Nanobody substitutions against an NTF2 family protein from Labrys

A lysine reaches out from a loop of the target, a nuclear transport factor 2 family protein from Labrys. The site around it takes in a strand and helices bearing several acidic side chains. Our binder is a nanobody of 116 residues. Every structure and outcome here is a model's prediction, and experiments might tell a different story.

Target sequence: MSHATANKAILENAYRRWNETRGDSVEELLDICAEEILWGSLAGGVKPLAFTAKAVGKSDVRNYFEGLLAAWSMNYYNVDYFVAEDDRVVVVGSTKWTNKQTGKACETPKTDIWRFRDGRAIEFFEYYDTAQILDAAKP

Starting nanobody: QVQLVESGGGLVQPRGSLRLSCAASGFSISKYSASWYRQAPGKEREMVSTISRGGRFINYSDSVKGRFTISRDNAKNTVYLHMNSLKPEDTAVYYCNAGNIDVGPWGQGTQVTVSS

A model of the two together, with the target as the first chain:
């Protein structure tokens, strides 16, 4: 099994669980991460999405998930396909989340880029429609 | 089996205080964010406060900010809402939720009535 194929298989299981549990599988995602993972999000920490600030290490990634799940409830996370080459896996799909404070939902296309080393994720960056997310977060 | 039970509601005078409790049984609330919602007659259920599973992230609705405090005691499997400076418009049934608001679980609620 190639490294790309093995890395893809890790994420196939993780994303299936993420959707299945509606966001309760945080520990499974953290177990994929290397201790010194670099974790980025397109919103970049803009308020009220402060938890999306650049994260360094698993402790910061745990804070990302705490902030996410305190403010938002997942309706679904669908994966359309994966692209795996060398040490990278790109996950393409869409996701819908409801903001707990406003009751508004955001449904957005999503692309996540992972980089692996020795079976652990060392980099992550997520891309999505920040305008839709920010609109859902405002009354 | 899996259950949330709210308590601590009651009739209170304006500017009064109450402490609501949300006791979890059949699961560990420590693995989940927790939320308080309220619903007044004829109105939609609205968020009051949320607290992350580690307690690090806390949100309040604008209507309660500065008056209410959410807290959790994971060792007691319980989440609290300390309500101060109560107003008649705080009258509602108060519900707690653990985790995803679509999935639950939710409690059956506790009535808070602030006299006018």
């Amino acid at each position: 099994m190639s490294h790309a194929t093995a890395n893809k298989a890790i994420l196939e299981n993780a994303y299936r669980r993420w959707n299945e549990t509606r966001g309760d599988s945080v520990e499974e995602l953290l177990d994929i991460c290397a201790e010194e993972i670099l974790w980025g999000s397109l919103a970049g920490g803009v308020k009220p999405l402060a938890f999306t600030a650049k994260a360094v290490g698993k402790s910061d990634v745990r804070n990302y998930f705490e902030g996410l799940l305190a403010a938002w409830s997942m309706n679904y996370y669908n994966v359309d396909y994966f692209v795996a080459e060398d040490d990278r896996v790109v996950v393409v799909g869409s996701t819908k989340w409801t903001n707990k404070q406003t009751g508004k939902a955001c449904e957005t296309p999503k692309t996540d880029i992972w980089r692996f080393r020795d079976g652990r994720a060392i980099e992550f960056f997520e891309y999505y429609d920040t305008a839709q997310i920010l609109d859902a977060a405002k009354p | 089996q899996v259950q949330l039970v709210e308590s601590g509601g009651g009739l209170v005078q304006p500017r009064g205080s109450l402490r609501l409790s949300c006791a979890a049984s059949g699961f560990s609330i420590s693995k989940y964010s927790a939320s308080w919602y309220r619903q007044a007659p004829g109105k939609e259920r609205e968020m009051v406060s949320t607290i992350s599973r580690g307690g690090r992230f806390i949100n309040y609705s604008d209507s309660v900010k500065g008056r209410f405090t959410i807290s959790r005691d994971n060792a007691k499997n319980t989440v609290y809402l300390h309500m101060n400076s109560l107003k008649p418009e705080d009258t509602a049934v108060y519900y707690c939720n653990a985790g995803n608001i679509d999935v639950g679980p939710w409690g059956q609620g506790t009535q808070v009535t602030v006299s006018s």

Residues are numbered sequentially along each chain, with no antibody numbering scheme. Each variant is made from, and compared with, the best design so far, called the template.

Variant 1. What happens with F57T, in the nanobody's CDR2? Prediction: it binds far worse. The Phe57 ring lies against target Phe51, Asn63, Glu66 and Gly67, and with threonine the model finds no reliable pose. Glycine leaves a helix surface open to a flat ring, which a short, branched side chain probably cannot cover.

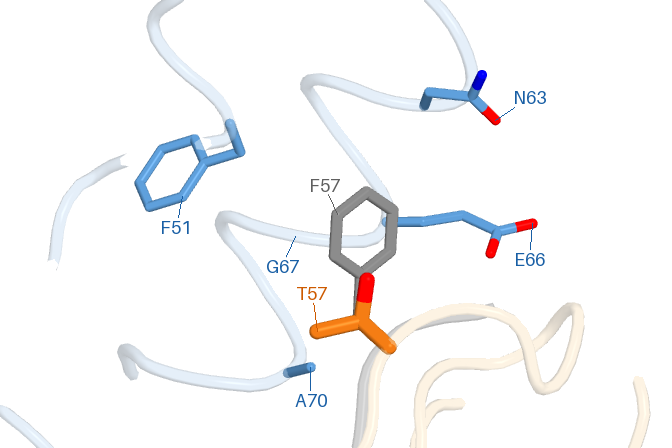
F57T, overlaid on the template's pose near target Phe51, Asn63, Glu66 and Gly67, with the old side chain gray, the new one orange and target residues blue. Each close-up shows one of several predicted models, with close polar atoms joined by dashes; a bond that most other predictions lack is treated as absent in the text.

Variant 2. How does S33F in CDR1 fare alongside S52R and F57Q in CDR2? Prediction: binding is much worse, and the docking becomes uncertain. In the template, Ser33 hydrogen bonds to target Lys100 and the Leu69 backbone, and Ser52 to target Glu66. Bulky replacements may crowd both spots while the ring at 57 disappears, but the three effects cannot be separated.

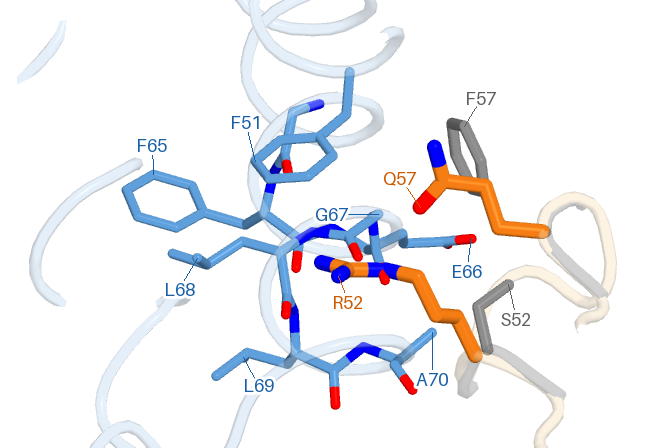
S52R and F57Q, overlaid on the template's pose near target Phe51, Glu66, Gly67 and Ala70.

Variant 3. Does I101V, one carbon fewer in CDR3, matter? Prediction: the variant binds far worse. Ile101 rests against target Ser73 and Lys100 and makes a backbone hydrogen bond to Ser73, whereas valine only grazes that serine. Nanobody Ser33, Tyr37 and Gly99 also lose their hydrogen bonds to Lys100, suggesting that isoleucine helps seat the lysine among its partners.

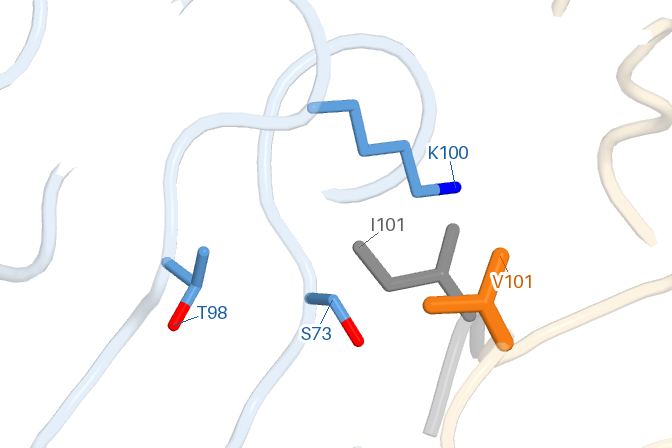
I101V beside target Ser73, Thr98 and Lys100.

Variant 4. What about R53A in CDR2? Prediction: much worse binding, with no dependable pose. Arg53 forms a salt bridge with target Glu27 and leans on Glu66, though it also sits near the positive Arg62. Alanine offers neither charge nor reach, and those losses seem to outweigh any relief from repulsion.

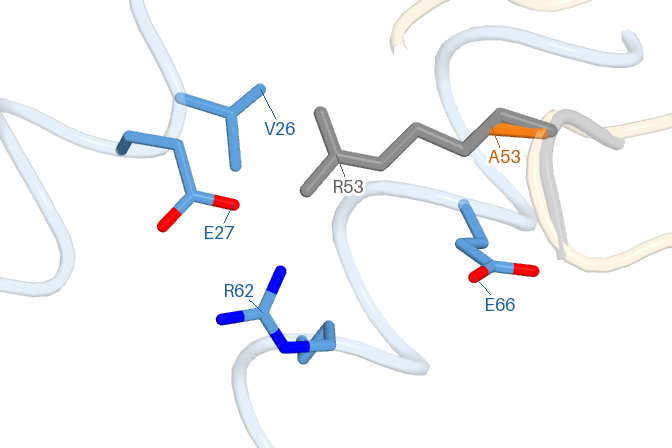
R53A with target Glu27, Arg62 and Glu66.

Variant 5. What does S35Y do at the end of CDR1? Prediction: it binds far worse. Ser35 makes only glancing contact with target Lys100, yet tyrosine leaves the model unable to place the nanobody with confidence. A residue with little contact may still have little room, and the ring probably intrudes on the lysine's space.

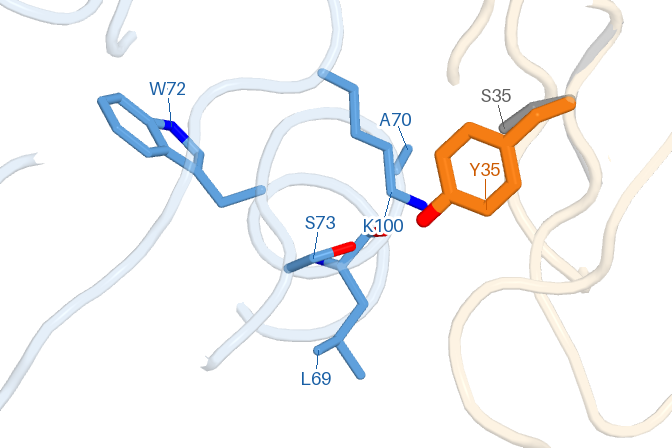
S35Y, overlaid on the template's pose near target Ala70, Trp72 and Lys100.

Variant 6. How do T50I and R56T, both in CDR2, compare with the template? Prediction: the pair binds much worse. Thr50 hydrogen bonds to the backbone of target Ala70; isoleucine keeps touching Lys100 and packs against Ala70, but cannot make that bond. Thr56 replaces arginine's packing on target Asn63 with hydrogen bonds to Asn63 and Glu66. Elsewhere, nanobody Asn59 takes over from Tyr60 in bonding to target Gln101. The missing hydroxyl at 50 is a plausible cause, though it is not tested alone.

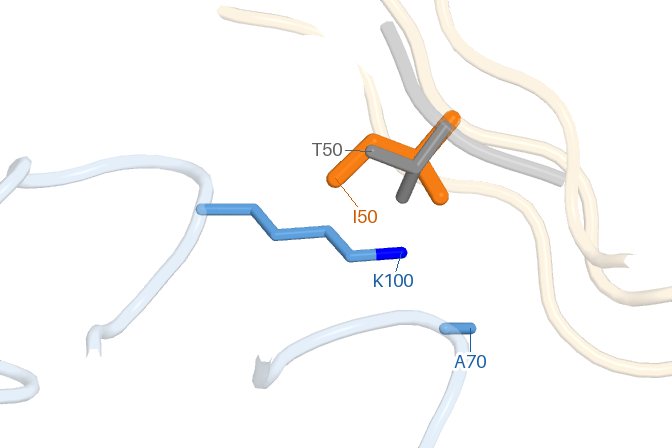
T50I beside target Ala70 and Lys100.

Variant 7. And S52N with G54A, close together in CDR2? Prediction: binding is far worse, and no trustworthy pose emerges. The template holds target Glu66 through both Ser52 and the Gly54 backbone. Either substitution could disturb this close fit around the carboxylate.

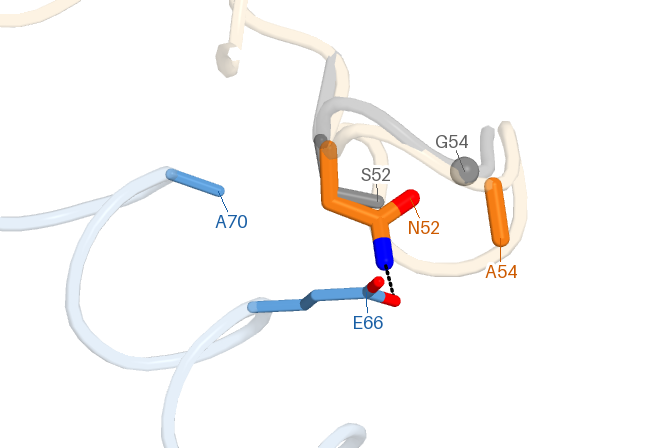
S52N and G54A near target Glu66 and Ala70.

Variant 8. What follows from G54S in CDR2 with V103R in CDR3? Prediction: this variant binds better, and it becomes the template. Ser54 keeps the backbone bond to target Glu66 and adds another hydrogen bond to it. Where valine only rests on target Arg22, Arg103 also packs against Thr21, bonds to its backbone and forms a salt bridge with Asp24. Nanobody Gly99 loses its bond to target Lys100. Both new side chains suit an acidic surface, and either could account for the gain.

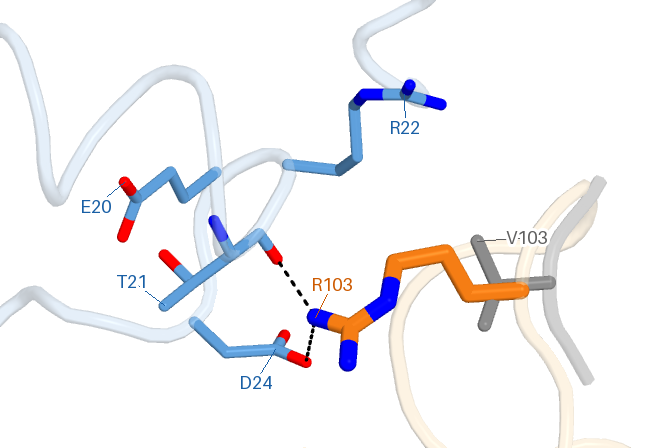
V103R with target Glu20, Thr21, Arg22 and Asp24.

Variant 9. What does one added methyl group, S33T, do in CDR1? Prediction: better binding, so Thr33 is carried forward. Serine's hydrogen bonds to target Leu69 and Lys100 give way to packing against Leu69. Nanobody Asn59 gains a bond to the target's Ala70 backbone, while Thr50 stops leaning on Lys100. A snug nonpolar contact appears to be worth more here than the bonds it replaces.

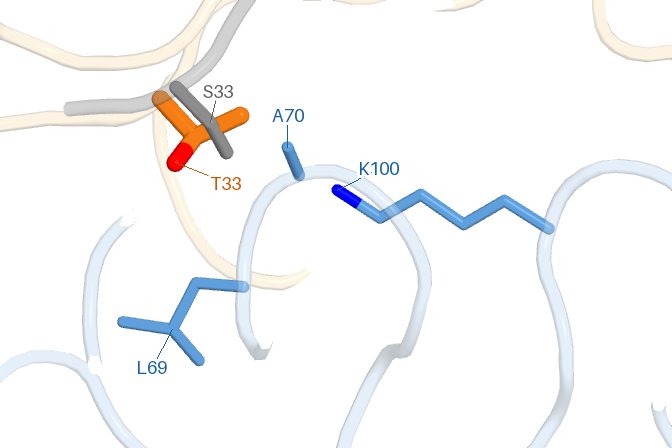
S33T beside target Leu69, Ala70 and Lys100.

Variant 10. What comes of pairing N100R with R103T in CDR3? Prediction: they bind far worse. Nanobody Asn100 hydrogen bonds to target Ser73 and the backbones of Arg22 and Met74. Arginine forfeits these bonds and sets its charge beside Arg22, while Thr103 keeps no lasting hold on the target. Nanobody Ile101 and Asp102 also lose their bonds to target Ser73 and Asn75, so the whole loop seems to loosen.

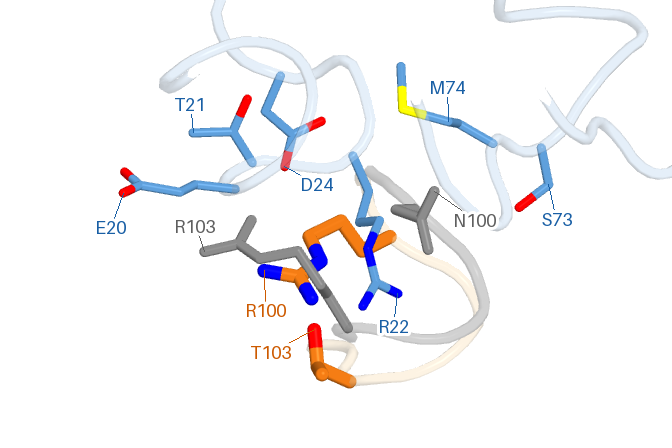
N100R and R103T near target Thr21, Arg22, Asp24, Ser73 and Met74.

Variant 11. How does CDR2 respond to R56N and N59W? Prediction: the variant binds much worse. Asn56 only brushes target Asn63, against which arginine packs. Trp59 lies on target Gln101 but gives up asparagine's bond to the Ala70 backbone. Nanobody Thr50 loses its bond to Ala70 too, as does Tyr60 to Gln101. The new packing apparently fails to repay these losses.

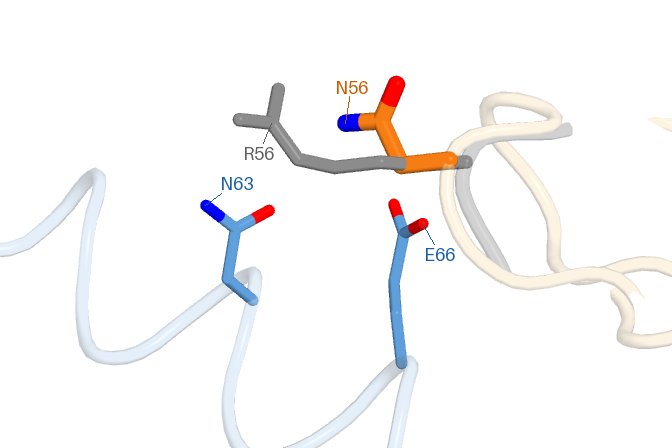
R56N near target Asn63 and Glu66.

Variant 12. What about one substitution in each CDR: Y32K, T50S and D102L? Prediction: the trio binds better and forms the new template. Tyr32 merely rests on target Asp24, whereas Lys32 makes a salt bridge with it as Arg103 relinquishes its own. Ser50 preserves the bond to the target's Ala70 backbone. Leu102 exchanges aspartate's hydrogen bond to target Asn75 for packing across Ser73 and Asn75. Nanobody Ser35 now bonds to target Lys100, and Ile101 packs against it. Charge pairing and better coverage of the strand may both contribute.

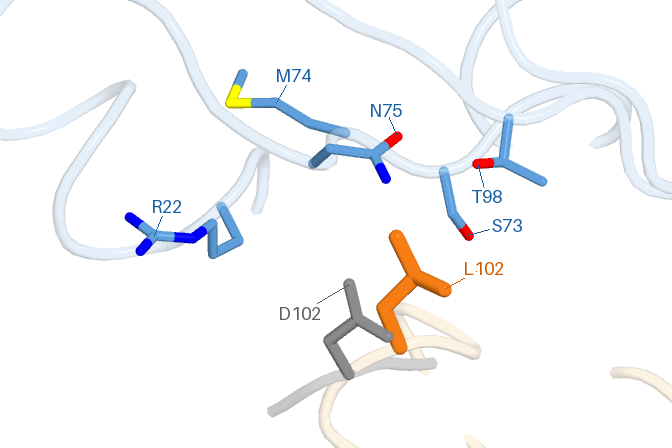
D102L with target Ser73, Met74 and Asn75.

Variant 13. What is the effect of S35H in CDR1 with L102K in CDR3? Prediction: binding is worse. His35 retains the hydrogen bond to target Lys100 and adds packing, but Lys102 hardly meets the strand that leucine covers. Nanobody Lys32 loses its salt bridge, and Thr33 its packing on target Leu69 and Ala70, despite new contacts elsewhere. Histidine may be nudging CDR1 aside, though the loss of leucine could matter as much.

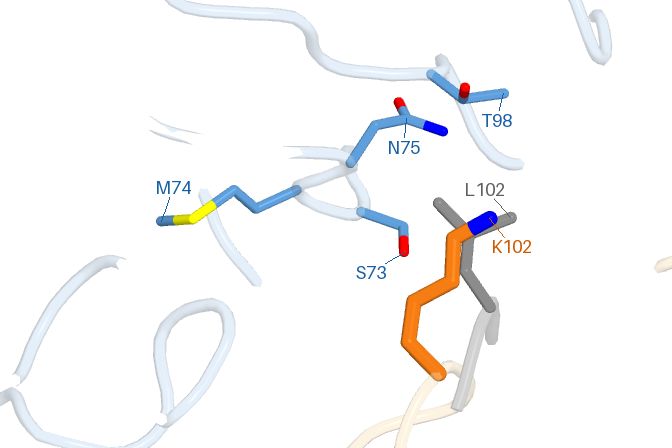
L102K near target Ser73, Met74 and Asn75.

Variant 14. Where do K32V in CDR1 and R53S in CDR2 leave us? Prediction: with a design that binds worse. The salt bridges to target Asp24 and Glu27 both disappear. Val32 scarcely reaches Asp24, while Ser53 hydrogen bonds to target Glu66 and nanobody Thr33 to the target's Leu69 backbone. These neutral bonds seem to compensate only partly, although a pose survives here without Arg53.

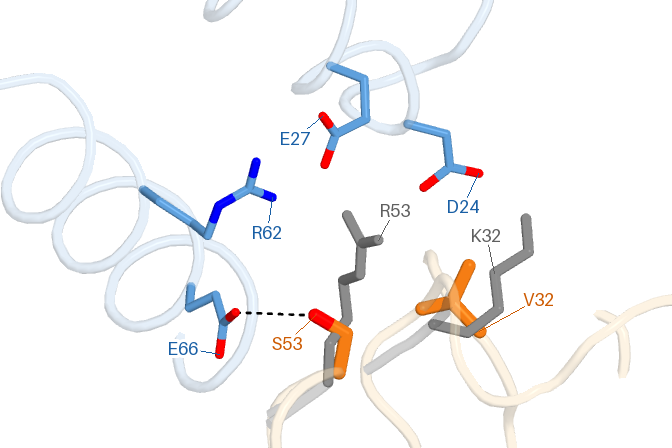
R53S and K32V with target Asp24, Glu27, Arg62 and Glu66.

Variant 15. How do S54H and N59M in CDR2 combine with L102S in CDR3? Prediction: together they bind far worse. His54 keeps both bonds to target Glu66 and adds packing. Met59 touches target Ala71 and Gln101 but cannot replace asparagine's bond to Ala70. Ser102 makes little contact with the strand, and nanobody Ile101 shifts from target Lys100 to Thr98. The contacts point toward 59 and 102, without settling which costs more.

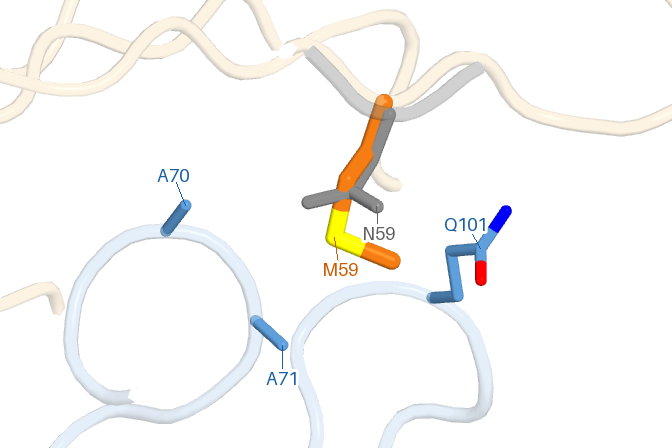
N59M beside target Ala70, Ala71 and Gln101.

Variant 16. What does F57Y, an added hydroxyl in CDR2, change? Prediction: it binds about as well, and the template keeps Phe57. Tyrosine covers target Asn63, Glu66 and Gly67 as phenylalanine does, and also reaches Phe51. Set beside the threonine result, this suggests that the ring is what counts.

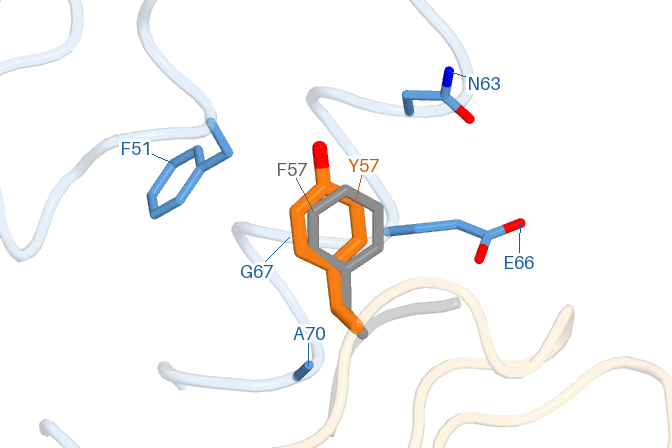
F57Y with target Phe51, Asn63, Glu66 and Gly67.

Variant 17. What happens with T33R in CDR1 and N100R in CDR3? Prediction: much worse binding, with no convincing pose. Thr33 fits against target Leu69 and Ala70, and nanobody Asn100 bonds to the backbones of target Arg22 and Met74. Long cations probably fit poorly in these close quarters, near the target's own Lys100 and Arg22.

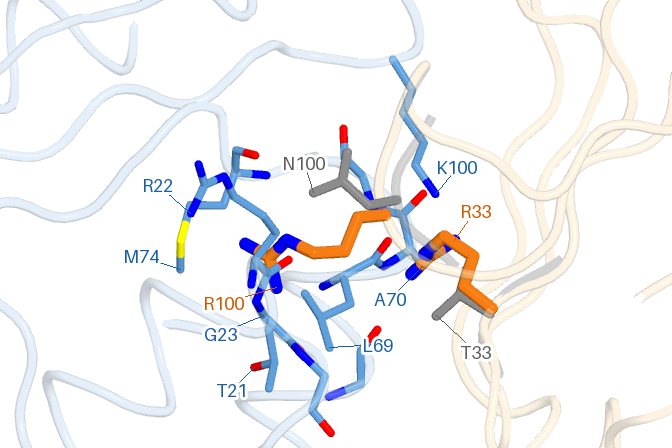
T33R and N100R, overlaid on the template's pose near target Arg22, Leu69, Ala70, Met74 and Lys100.

The best design overall is variant 12, carrying Y32K, S33T, T50S, G54S, D102L and V103R. It is predicted to bind far better than the starting nanobody, and its modelled interface is confident.

Final nanobody: QVQLVESGGGLVQPRGSLRLSCAASGFSISKKTASWYRQAPGKEREMVSSISRSGRFINYSDSVKGRFTISRDNAKNTVYLHMNSLKPEDTAVYYCNAGNILRGPWGQGTQVTVSS

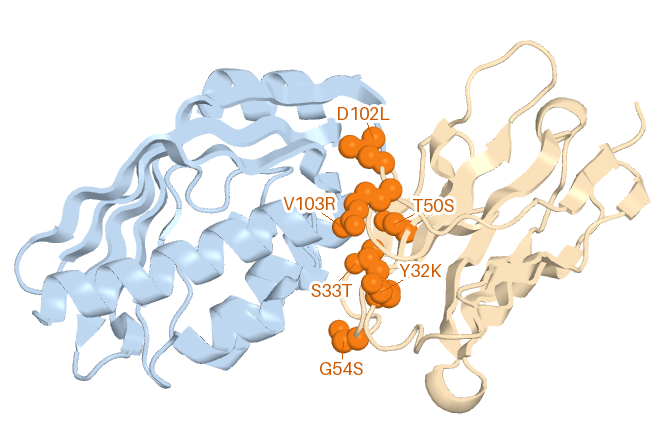
The whole final complex, with the target pale blue, the nanobody pale orange and the side chains that differ from the start as orange spheres.

So what does this target want? Along its helices, the predictions favor an aromatic ring at nanobody position 57 over target Gly67, small hydrogen-bonding residues at 52 and 54 around Glu66, and positive side chains at 32 and 53 facing Asp24 and Glu27. They favor threonine at 33 against target Leu69, and a hydroxyl at 50 and asparagine at 59 for the Ala70 backbone. Around target Lys100, they favor serine at 35 and a full isoleucine at 101. The rest of CDR3 does best with asparagine at 100 for the target's backbone, leucine at 102 over its strand, and arginine at 103 reaching Glu20 and Thr21.

The predictions argue against bulk at 33, 35 and 52, arginine at 100, shortening 53, 57 or 101, and trading the hydrogen bonds to target Ala70 for nonpolar contact. The evidence is firmest at 33, 35, 53, 57 and 101, where substitutions are tested alone; the other preferences are inferred from combinations.